# An antibody Fv against a YCII-related protein

The target is a YCII-related domain-containing protein from Brevifollis gellanilyticus, possibly a single domain of it: MTHEIQIGVKGRILEGDEAGHFILVQNDEENTGGFLILTASDEEMIEGHDAWVEDYKQLEAYFDESHWKIDWRNRTAATS

The starting binder is a pair of antibody variable domains: VH: QVQLVQSGAEVKKPGASVKVSCKASGYTISNRFISWVRQAPGQGLEWMGVINPFGLTRYAQKLQGRVTMTTDTSTSTAYMELRSLRSDDTAVYYCARFSSKDDTVWGQGTTVTVSS VL: DIQMTQSPSSLSASVGDRVTITCRASEDISKYLSWYQQKPGKAPKLLIYAASKLKTGVPSRFSGSGSGTDFTLTISSLQPEDFATYYCQQLYRYTTFGQGTKLEIK

Modelled complex:
């Protein structure tokens, strides 16, 4: 399935593995050729871990396997 | 191929400090969590702490106040400094990039011996 | 901190035996559990990640199972090269290790 993955945007995991934790996906093409997936229990992302995937297809597979529903837009106050 | 290459063995006296380096090749070290783990002779693996991609750190409670972990992005190198050394700090010190997938990498280890 | 408790601390077994090693987490860590094999003088070697996934190149006699707080490493038919110390590691919140299980030849 397609995922609306927001690269470079910190999100909150609403459902799936690590629900309640923070997530940040970084495009790392110029360094490693792939993507980095950071998750942590704290907003400063110290109490967590990361994973590397080699391309966008593997990134989508990682999201599928984790059963994630992410809130990419509610980090700040809501707009009117 | 990604590797973590650590600095060489050190012999120190009690009260001294040691700074172990961990140079990453094949990626930029500041992009991922880097952990430090030590293992005293005949003992298990002891997590020492972690530095995240933004330079923020968390240390094992036992080591609070004696350890500092840093990174230097320009040289792709992580550092762990342990101060006020005691004989029970004698161990092999590892840096590691732990992953929730199969791309975990360990450094080769740095033996630190603390003796009078 | 999340404590990881391995059982047993040591065991003796013969080549060909089926052995199991367990690891219990002090809180729910989902599937974020790795198993390592370590031989003297060497860095730990990854065997299993994500509780049950075999690292490429690791023999299929190794398997992992579990989720949440209770995890098991199984060696289905012990080989001479399998005598080593085994560690579990949680990756849910930074990391911590179990105390190790030393597997010795009987």
């Amino acid at each position: 399935m397609t995922h609306e993955i927001q690269i470079g945007v910190k999100g909150r995991i609403l459902e799936g593995d690590e629900a309640g934790h923070f997530i940040l996906v970084q495009n790392d093409e110029e360094n490693t050729g792939g993507f980095l997936i950071l998750t942590a229990s704290d907003e400063e992302m110290i109490e967590g871990h990361d994973a590397w995937v080699e391309d966008y297809k593997q990134l989508e597979a990682y999201f599928d396997e984790s059963h994630w529903k992410i809130d990419w837009r509610n980090r700040t106050a809501a707009t009117s | 191929q990604v590797q973590l290459v650590q600095s060489g063995a050190e012999v120190k006296k009690p009260g001294a400090s040691v700074k172990v380096s961990c140079k990453a090749s094949g990626y930029t070290i500041s992009n991922r969590f880097i952990s430090w783990v030590r293992q005293a002779p005949g003992q298990g693996l002891e997590w020492m702490g972690v530095i995240n991609p933004f330079g923020l750190t968390r240390y094992a409670q036992k080591l609070q106040g004696r350890v500092t972990m840093t990174t230097d992005t320009s040289t792709s190198t992580a550092y762990m400094e342990l101060r006020s050394l005691r004989s029970d700090d004698t161990a092999v010190y590892y840096c590691a990039r732990f992953s929730s997938k199969d791309d975990t990498v360990w450094g080769q280890g740095t033996t630190v011996t603390v003796s009078s | 901190d999340i404590q990881m408790t391995q059982s047993p601390s040591s065991l003796s077994a013969s080549v060909g035996d089926r052995v199991t090693i367990t690891c219990r987490a002090s809180e729910d860590i989902s599937k974020y559990l790795s198993w390592y094999q370590q031989k003297p003088g060497k860095a730990p070697k990854l065997l299993i990640y994500a509780a049950s996934k075999l690292k490429t190149g690791v023999p299929s006699r190794f398997s992992g199972s579990g989720s949440g707080t209770d995890f098991t490493l199984t060696i289905s038919s012990l080989q001479p090269e399998d005598f080593a110390t085994y560690y579990c590691q949680q990756l849910y919140r930074y990391t911590t290790f179990g105390q190790g299980t030393k597997l010795e030849i009987k």

The site centres on the target's strand from Gly48 to Trp52 and the loop before it, Glu44 to Glu47. Nearby are hydrophobic Leu24, Leu36 and Leu38, acidic Asp17 and Glu18, and helical Asn31 and Tyr62. Numbering runs sequentially along each chain, without an antibody numbering scheme. All structures and binding effects here are model predictions, not experimental findings.

## The heavy-chain loops and their neighbours

Problem: Heavy-chain Thr57, in CDR-H2, only grazes target Ile46. Does p.Thr57Leu reduce predicted affinity?

Solution: No, predicted affinity stays about the same, and the starting design remains the running best. Leucine also only grazes Ile46, so its extra hydrophobic surface probably goes unused.

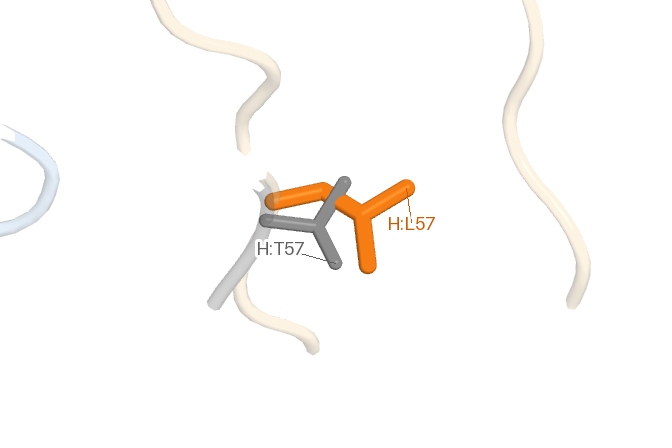
Heavy-chain p.Thr57Leu, with no target residue near enough to draw; close-ups show old side chains gray, new ones orange and target residues blue. Here and below, any dashes link polar atoms that lie close in one sampled model; only those that persist from model to model count as bonds in the text.

Problem: Heavy-chain Phe33 lies against target Leu38, Met45, Ile46 and Gly48 to Asp50. Heavy-chain Ser100 hydrogen-bonds to target Tyr62 and the Asp50 backbone, and light-chain Tyr94 rests on target Glu47. Do heavy-chain p.Phe33Lys and p.Ser100Asn with light-chain p.Tyr94Ser strengthen binding?

Solution: No, predicted binding gets much weaker. Asn100 keeps the backbone bond and Ser94 hydrogen-bonds to Glu47, but Lys33 offers only a bond to the Gly48 backbone. Losing the ring's broad packing is a plausible cause, though no substitution is isolated.

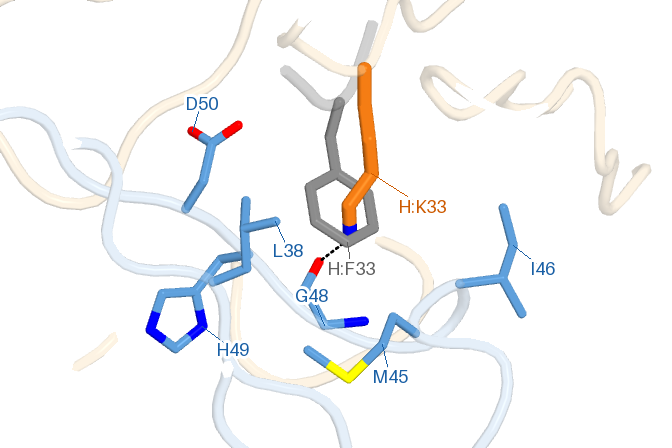
Heavy-chain p.Phe33Lys with target Leu38, Met45, Ile46 and Gly48 to Asp50.

Problem: Heavy-chain Gly26 has no steady target contact, Asn52 hydrogen-bonds to the backbone of target Glu44 and Met45, and Asp103 skims target Trp52. Which binds more strongly, the running best or a variant with p.Gly26Pro, p.Asn52Lys and p.Asp103Ser?

Solution: The running best, by a wide predicted margin. The variant cannot be placed reliably on the target. Lysine may be too long to reproduce asparagine's close bonds, but the other substitutions could also be responsible.

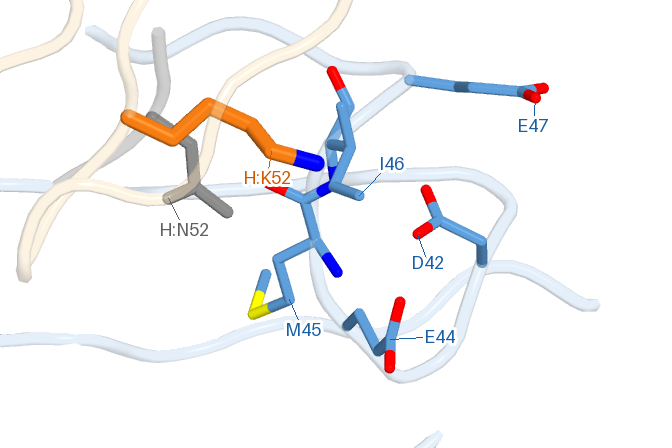
Heavy-chain p.Asn52Lys, overlaid on the earlier pose, with target Asp42 and Glu44 to Glu47.

Problem: Heavy-chain Gly26, in CDR-H1, makes no lasting contact with the target. Please excuse the basic question, but what does p.Gly26Val alone do to affinity?

Solution: It raises predicted affinity, and this variant becomes the running best. Valine makes no lasting contact either, but heavy-chain Tyr27 now meets target Asn31, and the heavy-chain Thr28 backbone hydrogen-bonds to that residue. Replacing flexible glycine may settle the loop into a useful shape.

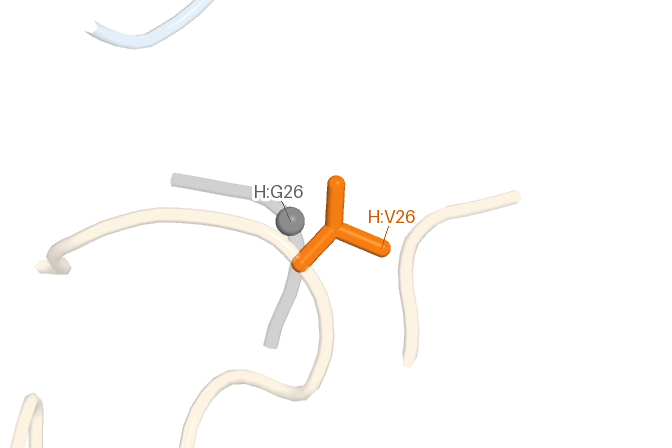
Heavy-chain p.Gly26Val, with no target residue near enough to draw.

Problem: Heavy-chain Tyr27 touches target Asn31 and Thr32, heavy-chain Phe33 covers the patch around target Gly48, and the light-chain Leu91 backbone bonds to target His49. How does a variant with heavy-chain p.Tyr27Thr and p.Phe33Glu and light-chain p.Leu91Ile compare with the running best?

Solution: It is predicted to bind far more weakly, and its position on the target is uncertain. Glu33 would bring negative charge beside hydrophobic residues and target Asp50, a likely but unisolated penalty.

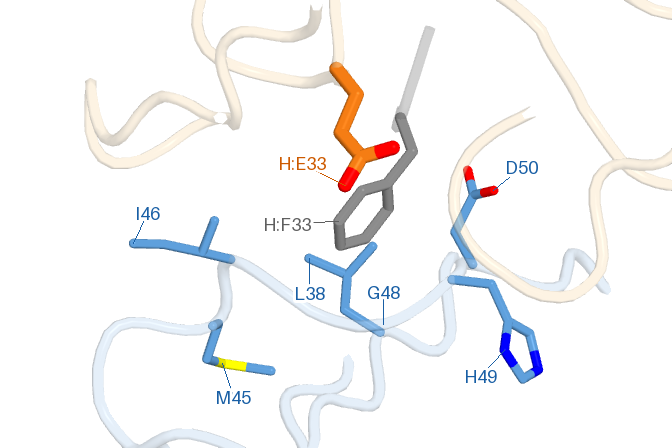
Heavy-chain p.Phe33Glu with target Leu38, Met45, Ile46 and Gly48 to Asp50.

Problem: Heavy-chain Asn31 hydrogen-bonds to target Asp28, while heavy-chain Phe33 spans the central patch and Asp103 brushes target Trp52. Do p.Asn31Glu, p.Phe33Ile and p.Asp103Asn together weaken binding?

Solution: Yes, predicted binding falls sharply, and no dependable binding arrangement emerges. Glu31 might repel Asp28, and branched isoleucine might fit poorly where a flat ring lay. Their effects cannot be separated.

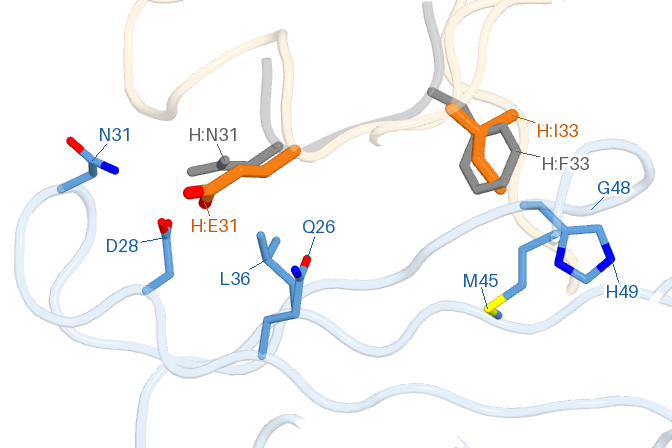
Heavy-chain p.Phe33Ile and p.Asn31Glu with target residues including Asp28, Leu36, Met45 and His49.

Problem: Heavy-chain Phe98, in CDR-H3, has only slight contact with target Asp50. Does p.Phe98Lys reduce affinity?

Solution: Yes, the predicted loss is large. Lys98 reaches target His49, but heavy-chain Tyr27 and the Thr28 backbone lose their contacts with target Asn31. The phenylalanine may support the binder's own loops, a job for which a charged, flexible side chain is poorly suited.

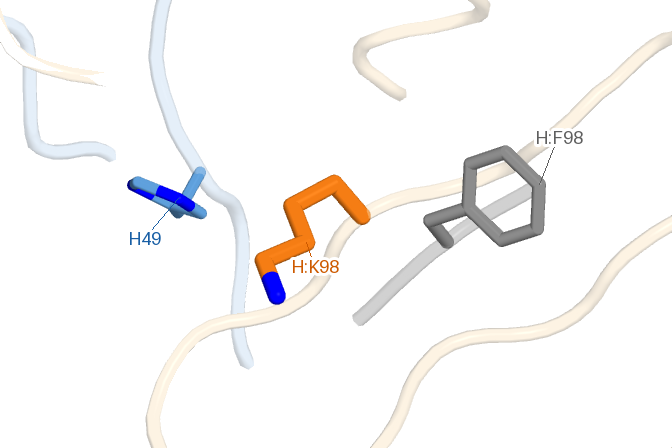
Heavy-chain p.Phe98Lys beside target His49.

Problem: Heavy-chain Thr28 hydrogen-bonds to target Asn31 through backbone and side chain, while heavy-chain Phe98 and Asp103 graze target Asp50 and Trp52, respectively. Do p.Thr28Val, p.Phe98Met and p.Asp103Asn strengthen binding?

Solution: No, modelled binding gets much weaker. Val28 loses the bonds to Asn31, Met98 stays marginal, and Asn103 meets target Ala51. Heavy-chain Ser100 also loses its bonds to target Asp50 and Tyr62, suggesting that CDR-H3 shifts, though the cause is unresolved.

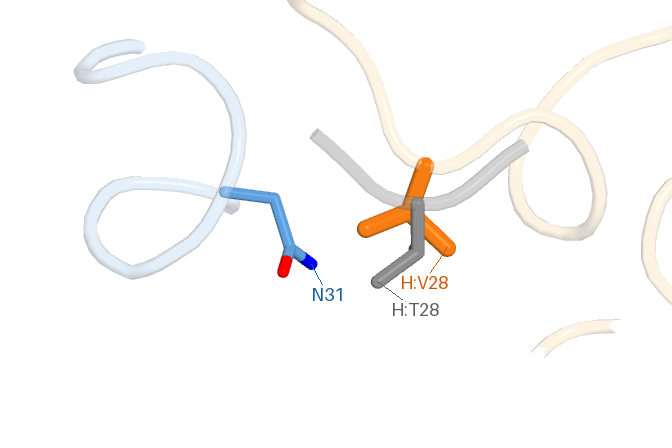
Heavy-chain p.Thr28Val beside target Asn31.

## Around the target's Met45 to Asp50 stretch

Problem: Heavy-chain Phe33 contacts target Leu38, Met45, Ile46 and Gly48 to Asp50, with a backbone bond to Asp50. Rank p.Phe33Met against the running best: which binds more strongly?

Solution: The running best is predicted to be stronger. Methionine keeps the backbone bond and most of the packing but loses Met45. Hydrophobicity alone seems insufficient here, and the ring's shape probably matters too.

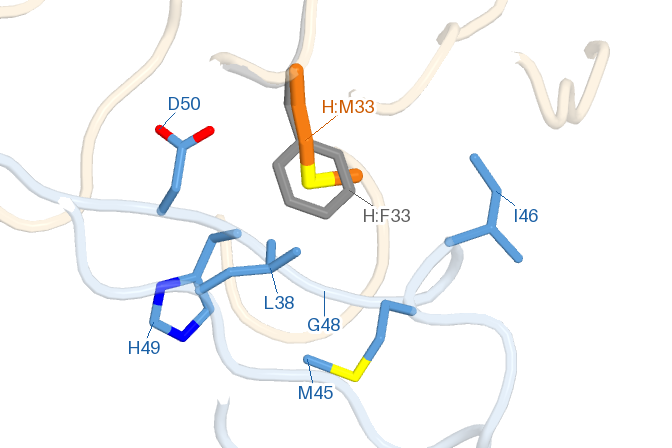
Heavy-chain p.Phe33Met with target Leu38, Met45, Ile46 and Gly48 to Asp50.

Problem: Heavy-chain Arg58, in CDR-H2, lies along target Glu47 and forms a salt bridge with it. What does p.Arg58Ile do to affinity?

Solution: It greatly reduces predicted affinity. Isoleucine touches target Ile46 and Glu47 but cannot pair with a charge, and light-chain Arg93 loses its own salt bridge to Glu47. Hydrophobic contact apparently cannot replace this charge pairing.

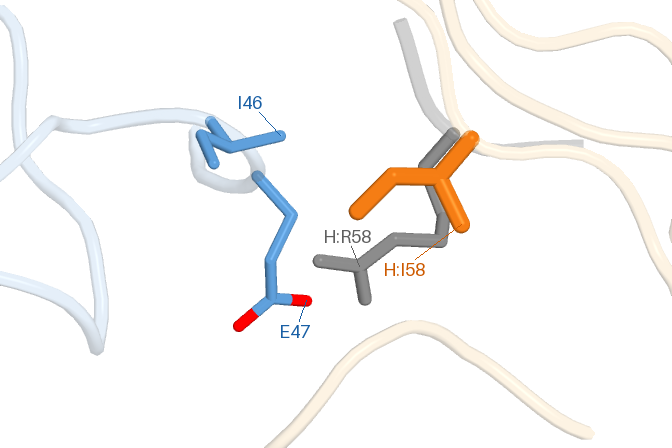
Heavy-chain p.Arg58Ile with target Ile46 and Glu47.

Problem: Heavy-chain Thr28 bonds to target Asn31, the light-chain Leu91 backbone bonds to target His49, and light-chain Tyr94 leans on target Glu47. Describe how a variant with heavy-chain p.Thr28Val and light-chain p.Leu91Lys and p.Tyr94His binds compared with the running best.

Solution: It is expected to bind more weakly. His94 adds hydrogen bonds to Glu47, but Val28 and Lys91 lose their predecessors' bonds, and heavy-chain Ser100 loses its backbone pairing with target Asp50. These losses may outweigh the gains, with no single substitution clearly responsible.

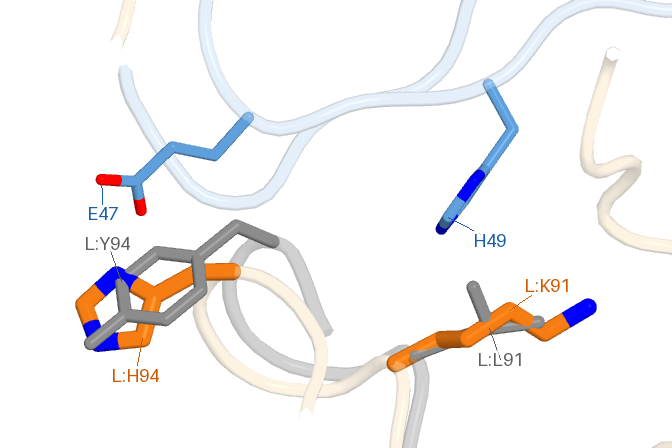
Light-chain p.Tyr94His and p.Leu91Lys with target Glu47 and His49, the old binder overlaid on the new pose.

## CDR-H3 and CDR-H1 along the target strand

Problem: Heavy-chain Thr28 bonds to target Asn31. Heavy-chain Ser100 touches target His49 and bonds to Tyr62 and the Asp50 backbone, while heavy-chain Lys101 rests against target Ala51 and Tyr62. Do p.Thr28Ile, p.Ser100Ala and p.Lys101Met weaken binding?

Solution: No, they strengthen predicted binding, and all three join Val26 in the running best. Ile28 and Ala100 keep the backbone bonds while giving up the side-chain ones. Met101 contacts Ala51 and Tyr62 without lysine's charge, which may suit that surface better, but credit belongs to the combination.

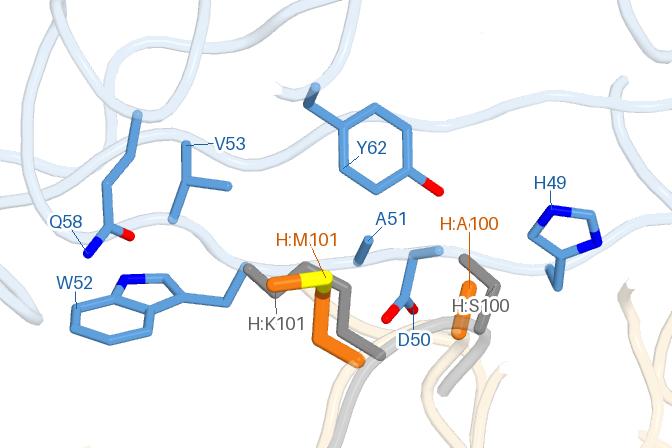
Heavy-chain p.Ser100Ala and p.Lys101Met with target His49 to Val53, Gln58 and Tyr62.

Problem: Heavy-chain Ser99 lightly touches target Asp50, Ala51 and Trp52. Does p.Ser99Trp reduce affinity?

Solution: Yes, predicted affinity drops steeply. Tryptophan contacts target His49 and Ala51 and hydrogen-bonds to Tyr62, yet heavy-chain Phe33 loses target Leu38 and heavy-chain Arg58 loses packing against target Ile46 and Glu47. The bulky ring probably displaces the binder from its earlier fit.

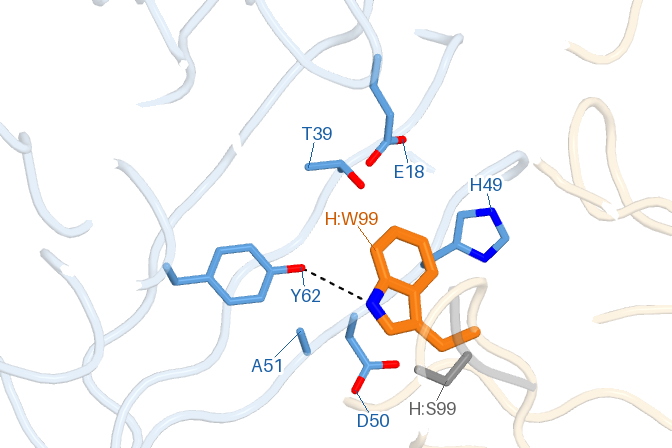
Heavy-chain p.Ser99Trp with target Glu18, Thr39, His49 to Ala51 and Tyr62, the old binder overlaid on the new pose.

Problem: Heavy-chain Tyr27 now only brushes target Asn31, heavy-chain Ala100 pairs with the target Asp50 backbone, and heavy-chain Asp103 skims target Trp52. Do p.Tyr27Leu, p.Ala100His and p.Asp103Ile strengthen binding?

Solution: No, computed binding is far weaker. His100 bonds to target Glu18 and His49 but loses the backbone pairing, while Leu27 and Ile103 make little contact. Crowding at position 100 is one possible explanation, though it is not tested alone.

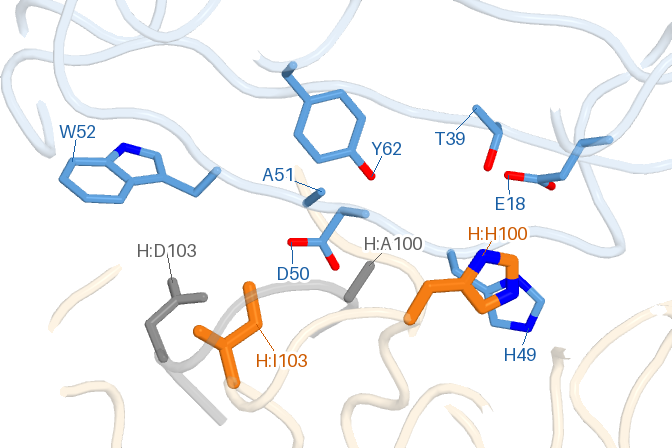
Heavy-chain p.Ala100His and p.Asp103Ile with target Glu18, Thr39, His49 to Trp52 and Tyr62.

Problem: Heavy-chain Arg32 lies against target Leu36 and forms a salt bridge with target Asp50. Which binds more strongly, p.Arg32His or the running best?

Solution: The running best appears stronger in the model. Histidine keeps the packing, but a hydrogen bond replaces the salt bridge. Heavy-chain Arg97 picks up a bridge to Asp50, apparently without making up for the lost arginine or for heavy-chain Phe54 parting from target Leu38 and Met45.

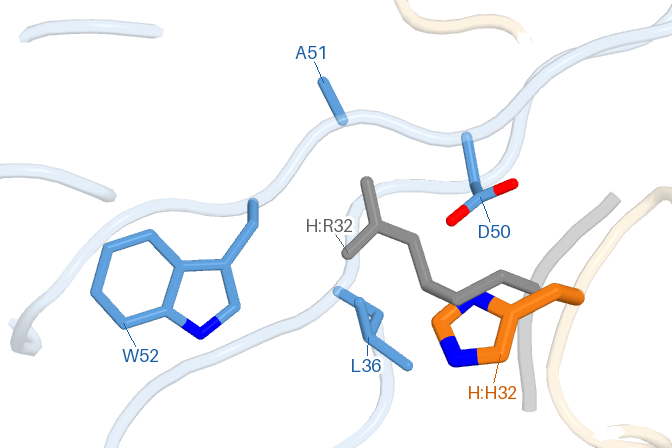
Heavy-chain p.Arg32His with target Leu36 and Asp50 to Trp52.

## The whole interface

The best design overall carries heavy-chain p.Gly26Val, p.Thr28Ile, p.Ser100Ala and p.Lys101Met. It is predicted to bind more strongly than the start, with a confidently modelled interface.

Its sequence is: VH: QVQLVQSGAEVKKPGASVKVSCKASVYIISNRFISWVRQAPGQGLEWMGVINPFGLTRYAQKLQGRVTMTTDTSTSTAYMELRSLRSDDTAVYYCARFSAMDDTVWGQGTTVTVSS VL: DIQMTQSPSSLSASVGDRVTITCRASEDISKYLSWYQQKPGKAPKLLIYAASKLKTGVPSRFSGSGSGTDFTLTISSLQPEDFATYYCQQLYRYTTFGQGTKLEIK

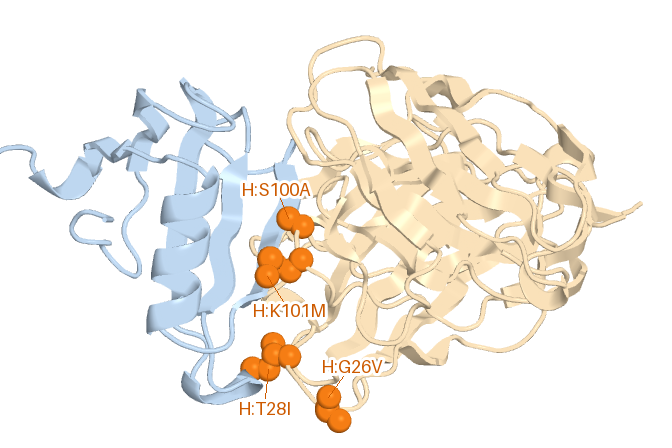
The final complex, with the target pale blue, the binder pale orange and side chains that differ from the start as orange spheres.

The predictions favor an aromatic ring at heavy-chain position 33, over the target's Leu38, Met45 and Gly48 patch, with arginines at heavy-chain 32 and 58 facing target Asp50 and Glu47. They also favor valine over glycine at heavy-chain 26 and keeping heavy-chain Phe98, although neither has much direct contact. Small residues at heavy-chain 99 and 100 appear to suit the backbone pairing with Asp50, and Ile28 and Met101 are favored in combination with Ala100.

The best design also keeps heavy-chain Asn52 bonded to the target loop, and light-chain Lys31, Lys53 and Arg93 paired with target Asp17, Glu65 and Glu47, though none is tested alone. The predictions argue against charge in place of the heavy-chain phenylalanines at 33 and 98, bulk at heavy-chain 99, and new contacts that cost existing salt bridges or backbone bonds.